A lysine on a strand of a bacterial cupin type-2 domain-containing protein sits where the heavy chain (HC) and light chain (LC) of an antibody Fv both meet it. Around it lie hydrophobic side chains, loops and scattered charges.

Target sequence: MQVTTQETAQQTVVTVRPQEKLATVQHLPYFIGLSAATAGTRGLAMHLVVVPPGGRGEPHVHVGYETGIYILEGRIETRYGPGLAESVINEPGDFVFIPPGVPHQPVNLSATEPARAVIARNDANEADRVVPYDPREASASQ

Starting antibody: VH: QVQLQESGPGLVEPSGTLSLTCAVSGGSVNESFFWTWVRQTPGTGLEWIGEIFMLEFDFYNPSLKSRVTISVDKSKNQFSLKLSSVIAADTAAYYCARHDFSKFYYAYWGQGTLVTVSS VL: DIQMTQSPSSLSASVGDRVSITCRASQNINYWLNWYQQKPGKAPKLLINAATKLESGVPSRVSGSGSGTDFTLTISSLQSEDFATYYCQQYRISHNTFGQGTKVEIK

Predicted complex (target, then binder):
Amino acid sequence: MQVTTQETAQQTVVTVRPQEKLATVQHLPYFIGLSAATAGTRGLAMHLVVVPPGGRGEPHVHVGYETGIYILEGRIETRYGPGLAESVINEPGDFVFIPPGVPHQPVNLSATEPARAVIARNDANEADRVVPYDPREASASQ
Amino acid sequence: QVQLQESGPGLVEPSGTLSLTCAVSGGSVNESFFWTWVRQTPGTGLEWIGEIFMLEFDFYNPSLKSRVTISVDKSKNQFSLKLSSVIAADTAAYYCARHDFSKFYYAYWGQGTLVTVSS
Amino acid sequence: DIQMTQSPSSLSASVGDRVSITCRASQNINYWLNWYQQKPGKAPKLLINAATKLESGVPSRVSGSGSGTDFTLTISSLQSEDFATYYCQQYRISHNTFGQGTKVEIK
């Protein structure tokens, strides 16, 4: 019987204080915020991401969902597109949109300062649909 | 190369506080790694206690969370474990370790130190 | 919490034997699993990360396989230095959990 559970979940404000981190294909520290598991969301995930000094995420693609990013701290070079041939530098206060299917890789350009961002995705269970991307296979890239 | 060394009293009275320090050499506690404590008994094997990342993000085993604190002393290049209200079941070998954020495994461990809770 | 169950809890084998140790997760952990070896009086040593990736310096007779919930560590031809206790460890979620261990003893 799921009708009462669904109605009850929508009537409660849920606060999540990150208590767990999630292993990710991009090999970056993700601190779990909002998801189906933590807050009962149906179409939203939101997490804190840290790119440590000198760090970078692994190249990857998001399958079937959109990603929005808000830069809280630090500077990130976002490499993207086939072969990761394009790039943009994002700074605190920037909003970044990554369409589904676009290969990308975040790179922290500082050897001494972390970069921090909030990410949002329109999929409540998105973590299992991140796919590694090999930029050397540009003819096979998405 | 990073080396980790546990130190602290090997004997703690019941109800007391277990207090251990991990000295870090060949690297800095201020580096972006997870600084971890693990314990081991012959009966229960390896048990993750908790860890701290960037002096800011701490995570604890739910079964120990009410009694445990992990902290960092940057000036001494050390991180520490405190476990309050100890009981006989807290008798174990205690290890400090370093967890690499990008690979999520413990490549560097201390030698371990036995702590006995006297009855 | 993700429970990790290893089997067997111990086994006896001779030099040259092929041995396999299994690890089962209580829920899907994809490939986020490590294998460690521990000898008496020593800290654990990482052998395999990400279920199948052999660490530098680990002999090629050691291999890992599996994904999802079922994982296997295999030693294809046991050597004298392989008598030890082996642990799996999940790291999909930050409350990292270890299997109970498998002791590999000389027959």

Numbering runs sequentially along each chain. Every structure here is a computer model, and every effect on binding is predicted from such models, not measured.

## Round 1: HC E56Q

Q: What happens when HC E56Q swaps an acid in CDR-H2 for its amide?

A: Predicted affinity falls sharply. HC E56 forms a salt bridge with target R116, and with glutamine the antibody cannot be placed reliably. The side chains are similar in size, which points to the lost charge. The starting design remains the current lead.

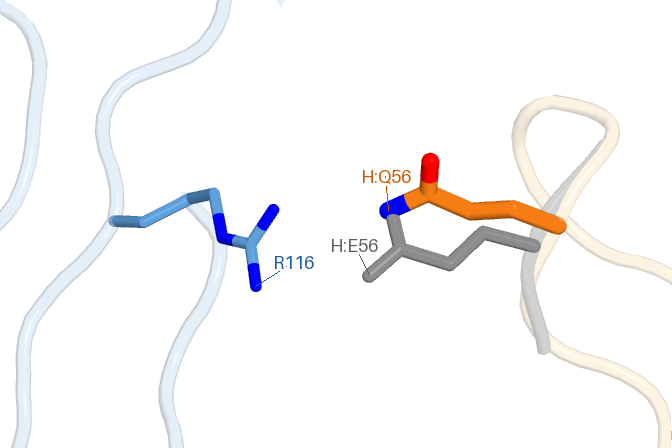
HC E56Q beside target R116, with the old side chain gray, the new one orange and the target's residues blue. The close-ups each come from a single predicted structure, whose polar contacts are dashed; the text counts only contacts that most of the models share.

## Round 2: LC S94E

Q: How does CDR-L3 respond to LC S94E?

A: With a large predicted loss. LC S94 rests against target E20 and K21 and hydrogen-bonds to the K21 backbone. The variant has no dependable binding mode. Glutamate may be too bulky here, and target E20 may repel it.

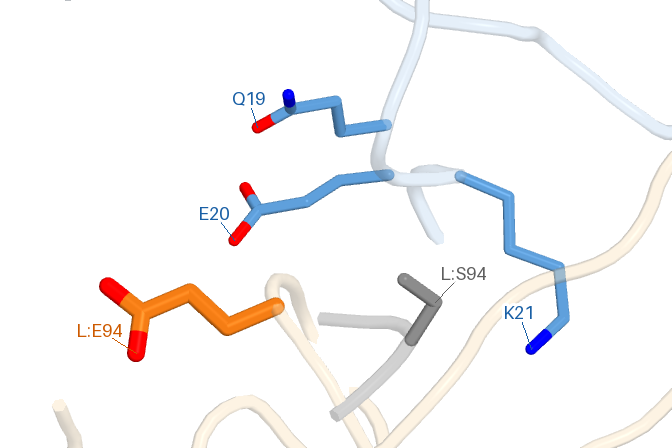
LC S94E, laid onto the earlier pose, near target Q19, E20 and K21.

## Round 3: HC E56W

Q: What does the large aromatic ring of HC E56W bring?

A: A steep fall in predicted affinity. Tryptophan cannot replace the salt bridge to target R116, and no trustworthy complex emerges. Since very different neutral residues both fare badly, the negative charge probably matters.

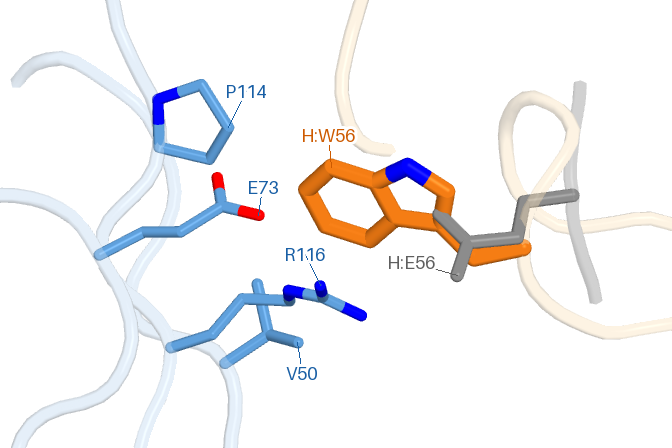
HC E56W with target V50, E73, P114 and R116.

## Round 4: HC F57Y

Q: HC F57Y adds a hydroxyl to a CDR-H2 ring. What follows?

A: Predicted affinity rises, and this becomes the current lead. Tyrosine keeps phenylalanine's contacts with target F31, L48 and V50, and also touches and hydrogen-bonds to R116. A ring with a polar tip seems to suit a hydrophobic patch bordered by arginine. Nearby, HC F59 gains contact with target K21.

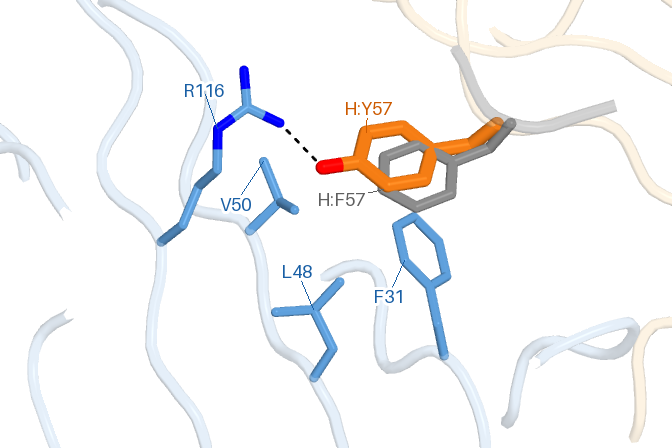
HC F57Y among target F31, L48, V50 and R116.

## Round 5: HC F34Q

Q: How does HC F34Q, a ring-to-amide mutation in CDR-H1, fare?

A: The predicted loss is large. HC F34 lies against target K21, whereas the glutamine variant's placement is uncertain. Lysine has a long hydrocarbon stem, which an aromatic face probably covers better than a flexible amide.

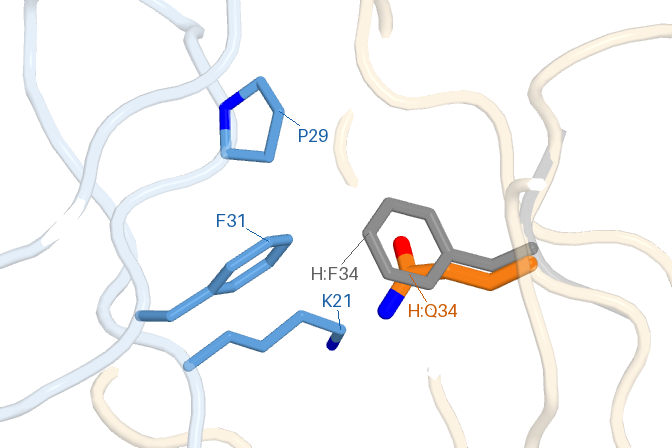
HC F34Q, laid onto the earlier pose, with target K21, P29 and F31.

## Round 6: LC I93W

Q: What comes of enlarging a CDR-L3 side chain through LC I93W?

A: Predicted affinity falls. Isoleucine contacts target E20, while tryptophan leans on target L22 instead. The added bulk trades one neighbor for another and apparently offers the acidic E20 nothing.

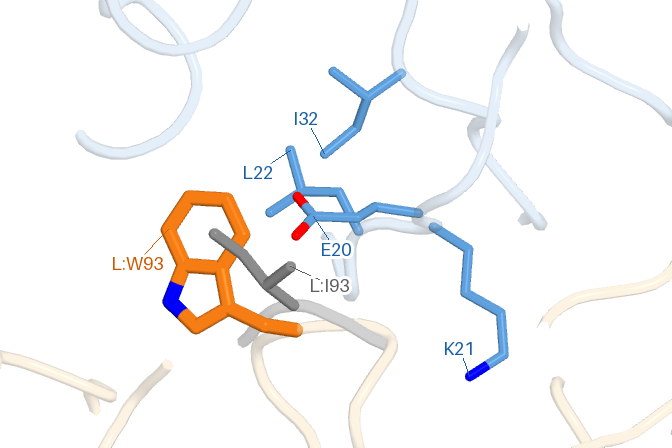
LC I93W near target E20, K21, L22 and I32.

## Round 7: LC N96K

Q: LC N96K puts a positive charge into CDR-L3. What is the effect?

A: A large predicted loss. LC N96 only grazes target K21, yet lysine here leaves the complex without a credible arrangement. Repulsion between the lysines, or crowding, could explain why so light a contact is so sensitive.

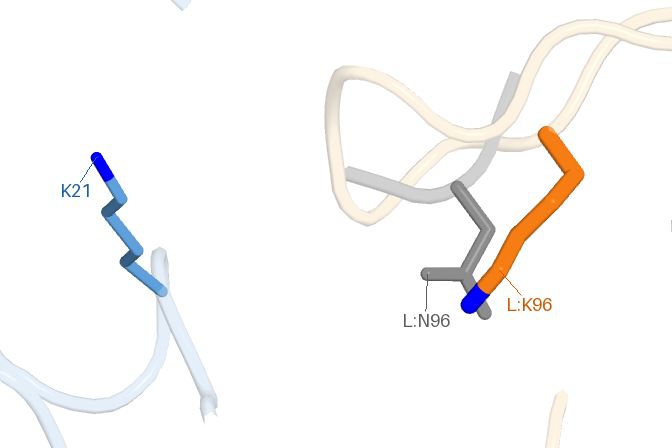
LC N96K beside target K21.

## Round 8: HC F59M and LC S94V

Q: What if HC F59M in CDR-H2 arrives together with LC S94V?

A: Predicted affinity falls a long way. In the current lead, HC F59 spans target Q19, E20, K21 and F31, and LC S94 hydrogen-bonds to the K21 backbone. The variant's contacts cannot be read reliably. Methionine gives up a flat ring and valine a hydroxyl, so either or both could be responsible.

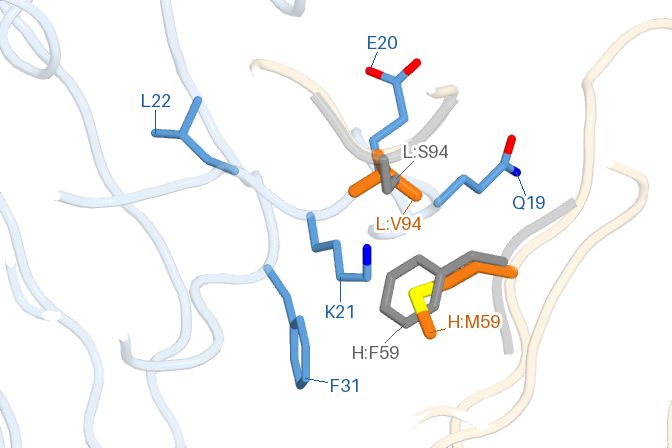
HC F59M and LC S94V, laid onto the earlier pose, with target Q19, E20, K21, L22 and F31.

## Round 9: HC M54L

Q: HC M54L exchanges one hydrophobic residue for another in CDR-H2. Where does that lead?

A: Predicted affinity is essentially unchanged, and the current lead keeps methionine. HC M54 sits against target V50 and P114, while leucine just brushes these and P53. Close packing here seems to contribute little.

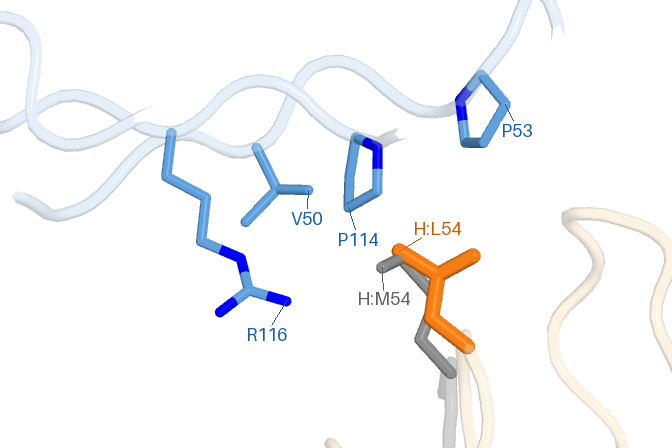
HC M54L with target V50, P53, P114 and R116.

## Round 10: LC W32F and LC I93R

Q: How do LC W32F in CDR-L1 and LC I93R in CDR-L3 fare as a pair?

A: They bring a predicted gain, and both enter the current lead. LC F32 covers target A23, T24 and V25, as tryptophan does. Where isoleucine simply touches target E20, LC R93 forms salt bridges with E20 and E126 and contacts L22.

The surroundings shift too. HC F104 takes over contact with target P29 from HC F53, LC Y31 reaches target V25, and LC R92 meets target L22 but loses its salt bridge to D128. HC S102 loses its backbone hydrogen bond to target H27. The new charge pairing is a plausible cause of the gain, but neither mutation is tested alone.

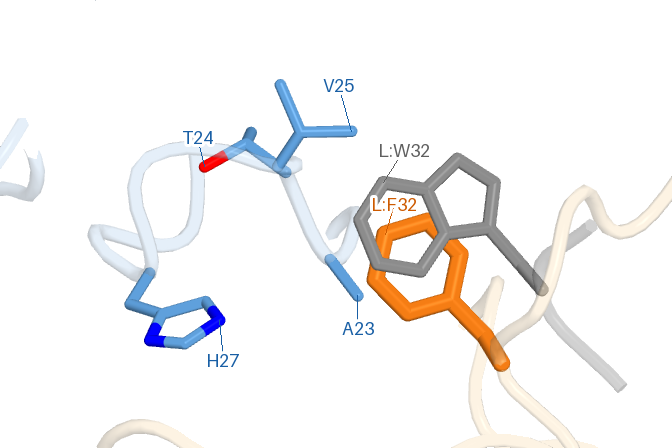
LC W32F beside target A23, T24, V25 and H27.

## Round 11: HC H99E

Q: What does an acid do in CDR-H3, as HC H99E?

A: Predicted affinity rises, so the current lead takes on this mutation. Histidine hardly reaches target K21, but glutamate forms a salt bridge with it, joining HC E51. Another negative charge near the lysine's tip appears to outweigh the lost contact between LC R93 and target L22.

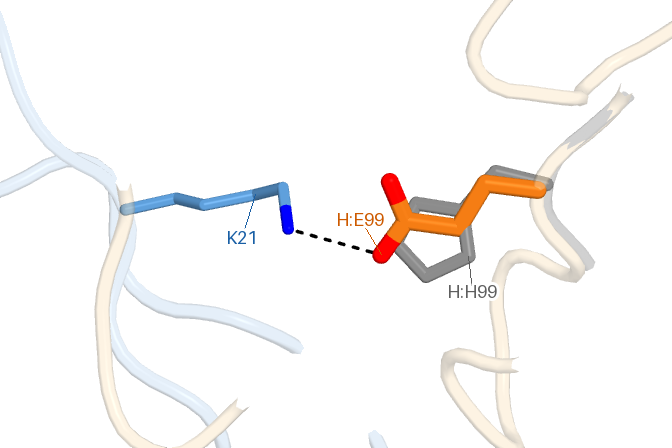
HC H99E beside target K21.

## Round 12: HC S32R

Q: HC S32R makes a small CDR-H1 residue long and basic. How does it turn out?

A: As a predicted loss. Serine rests on target P52, whereas arginine hydrogen-bonds to the backbone of target P53 and A111. HC F53 and M54 pick up target P52, and LC R93 regains target L22, but HC F34 parts from target F31. These contacts do not clearly explain the result.

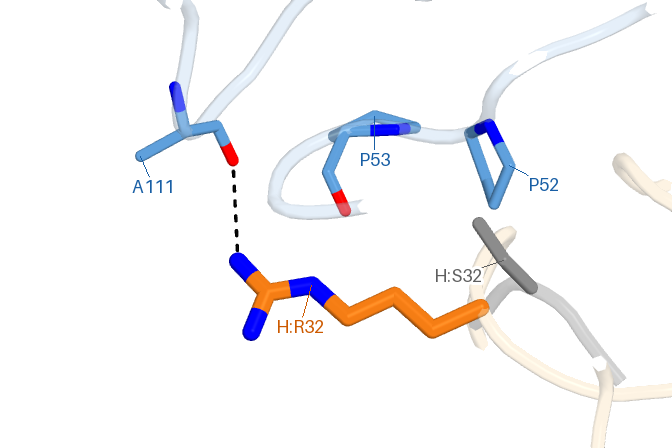
HC S32R with target P52, P53 and A111.

## Round 13: LC F32T

Q: What happens when LC F32T shrinks this CDR-L1 position further?

A: Predicted affinity falls. Phenylalanine lies across target A23, T24 and V25, while threonine merely skims A23, although HC F34 gains contact with target P29. Both tryptophan and phenylalanine cover this loop, suggesting that it calls for a broad side chain.

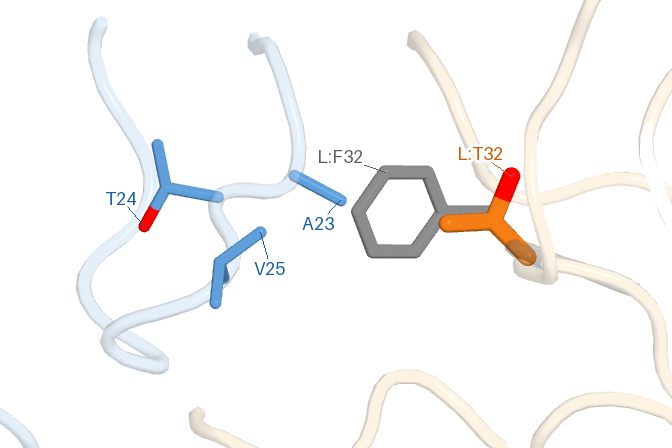
LC F32T near target A23, T24 and V25.

## Round 14: LC R92G

Q: LC R92G removes a CDR-L3 side chain altogether. What is the result?

A: A predicted loss. Glycine keeps the backbone-to-backbone hydrogen bond with target A23, but lacks arginine's additional bond to that backbone and its contact with L22. Target P29 also exchanges HC F101 for HC F34. Lost side-chain contacts and a more flexible loop may both contribute.

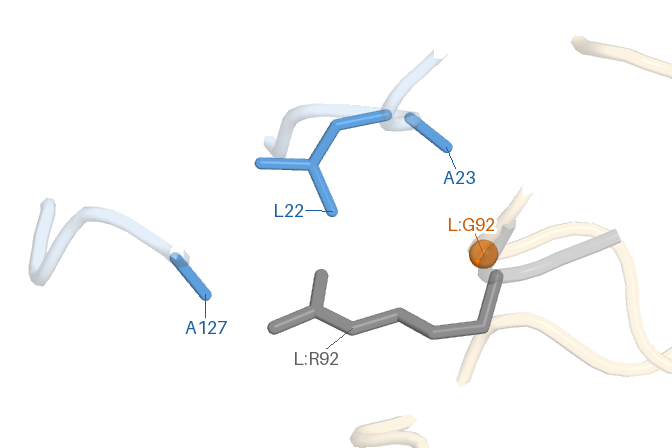
LC R92G with target L22, A23 and A127.

## What the target favors

The best design carries HC F57Y, HC H99E, LC W32F and LC I93R, for a large predicted gain over the start and a confidently modelled interface.

Final antibody: VH: QVQLQESGPGLVEPSGTLSLTCAVSGGSVNESFFWTWVRQTPGTGLEWIGEIFMLEYDFYNPSLKSRVTISVDKSKNQFSLKLSSVIAADTAAYYCAREDFSKFYYAYWGQGTLVTVSS VL: DIQMTQSPSSLSASVGDRVSITCRASQNINYFLNWYQQKPGKAPKLLINAATKLESGVPSRVSGSGSGTDFTLTISSLQSEDFATYYCQQYRRSHNTFGQGTKVEIK

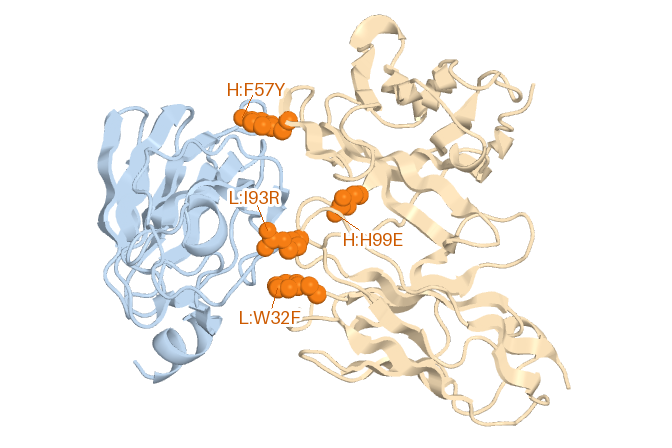
The final complex, with the target pale blue, the antibody pale orange and the side chains that differ from the start as orange spheres.

The predictions favor surrounding target K21 with acids at HC 51 and 99, aromatic rings at HC 34 and probably 59, and a small serine at LC 94 to bond with its backbone. They prefer tyrosine at HC 57, where target F31, L48 and V50 meet R116. Glutamate at HC 56 is favored in the starting design, although its salt bridge is not among the final contacts.

On the light chain, the models favor an aromatic residue at 32 over target A23 to V25 and arginine at 92 beside target L22 and A23. Arginine at LC 93, facing target E20 and E126, is favored at least in combination with LC F32. HC 54 accepts methionine or leucine.

The predictions argue against placing a lysine next to target K21, enlarging LC S94 or HC S32, putting tryptophan at LC 93, and stripping away the rings that cover the target's surface.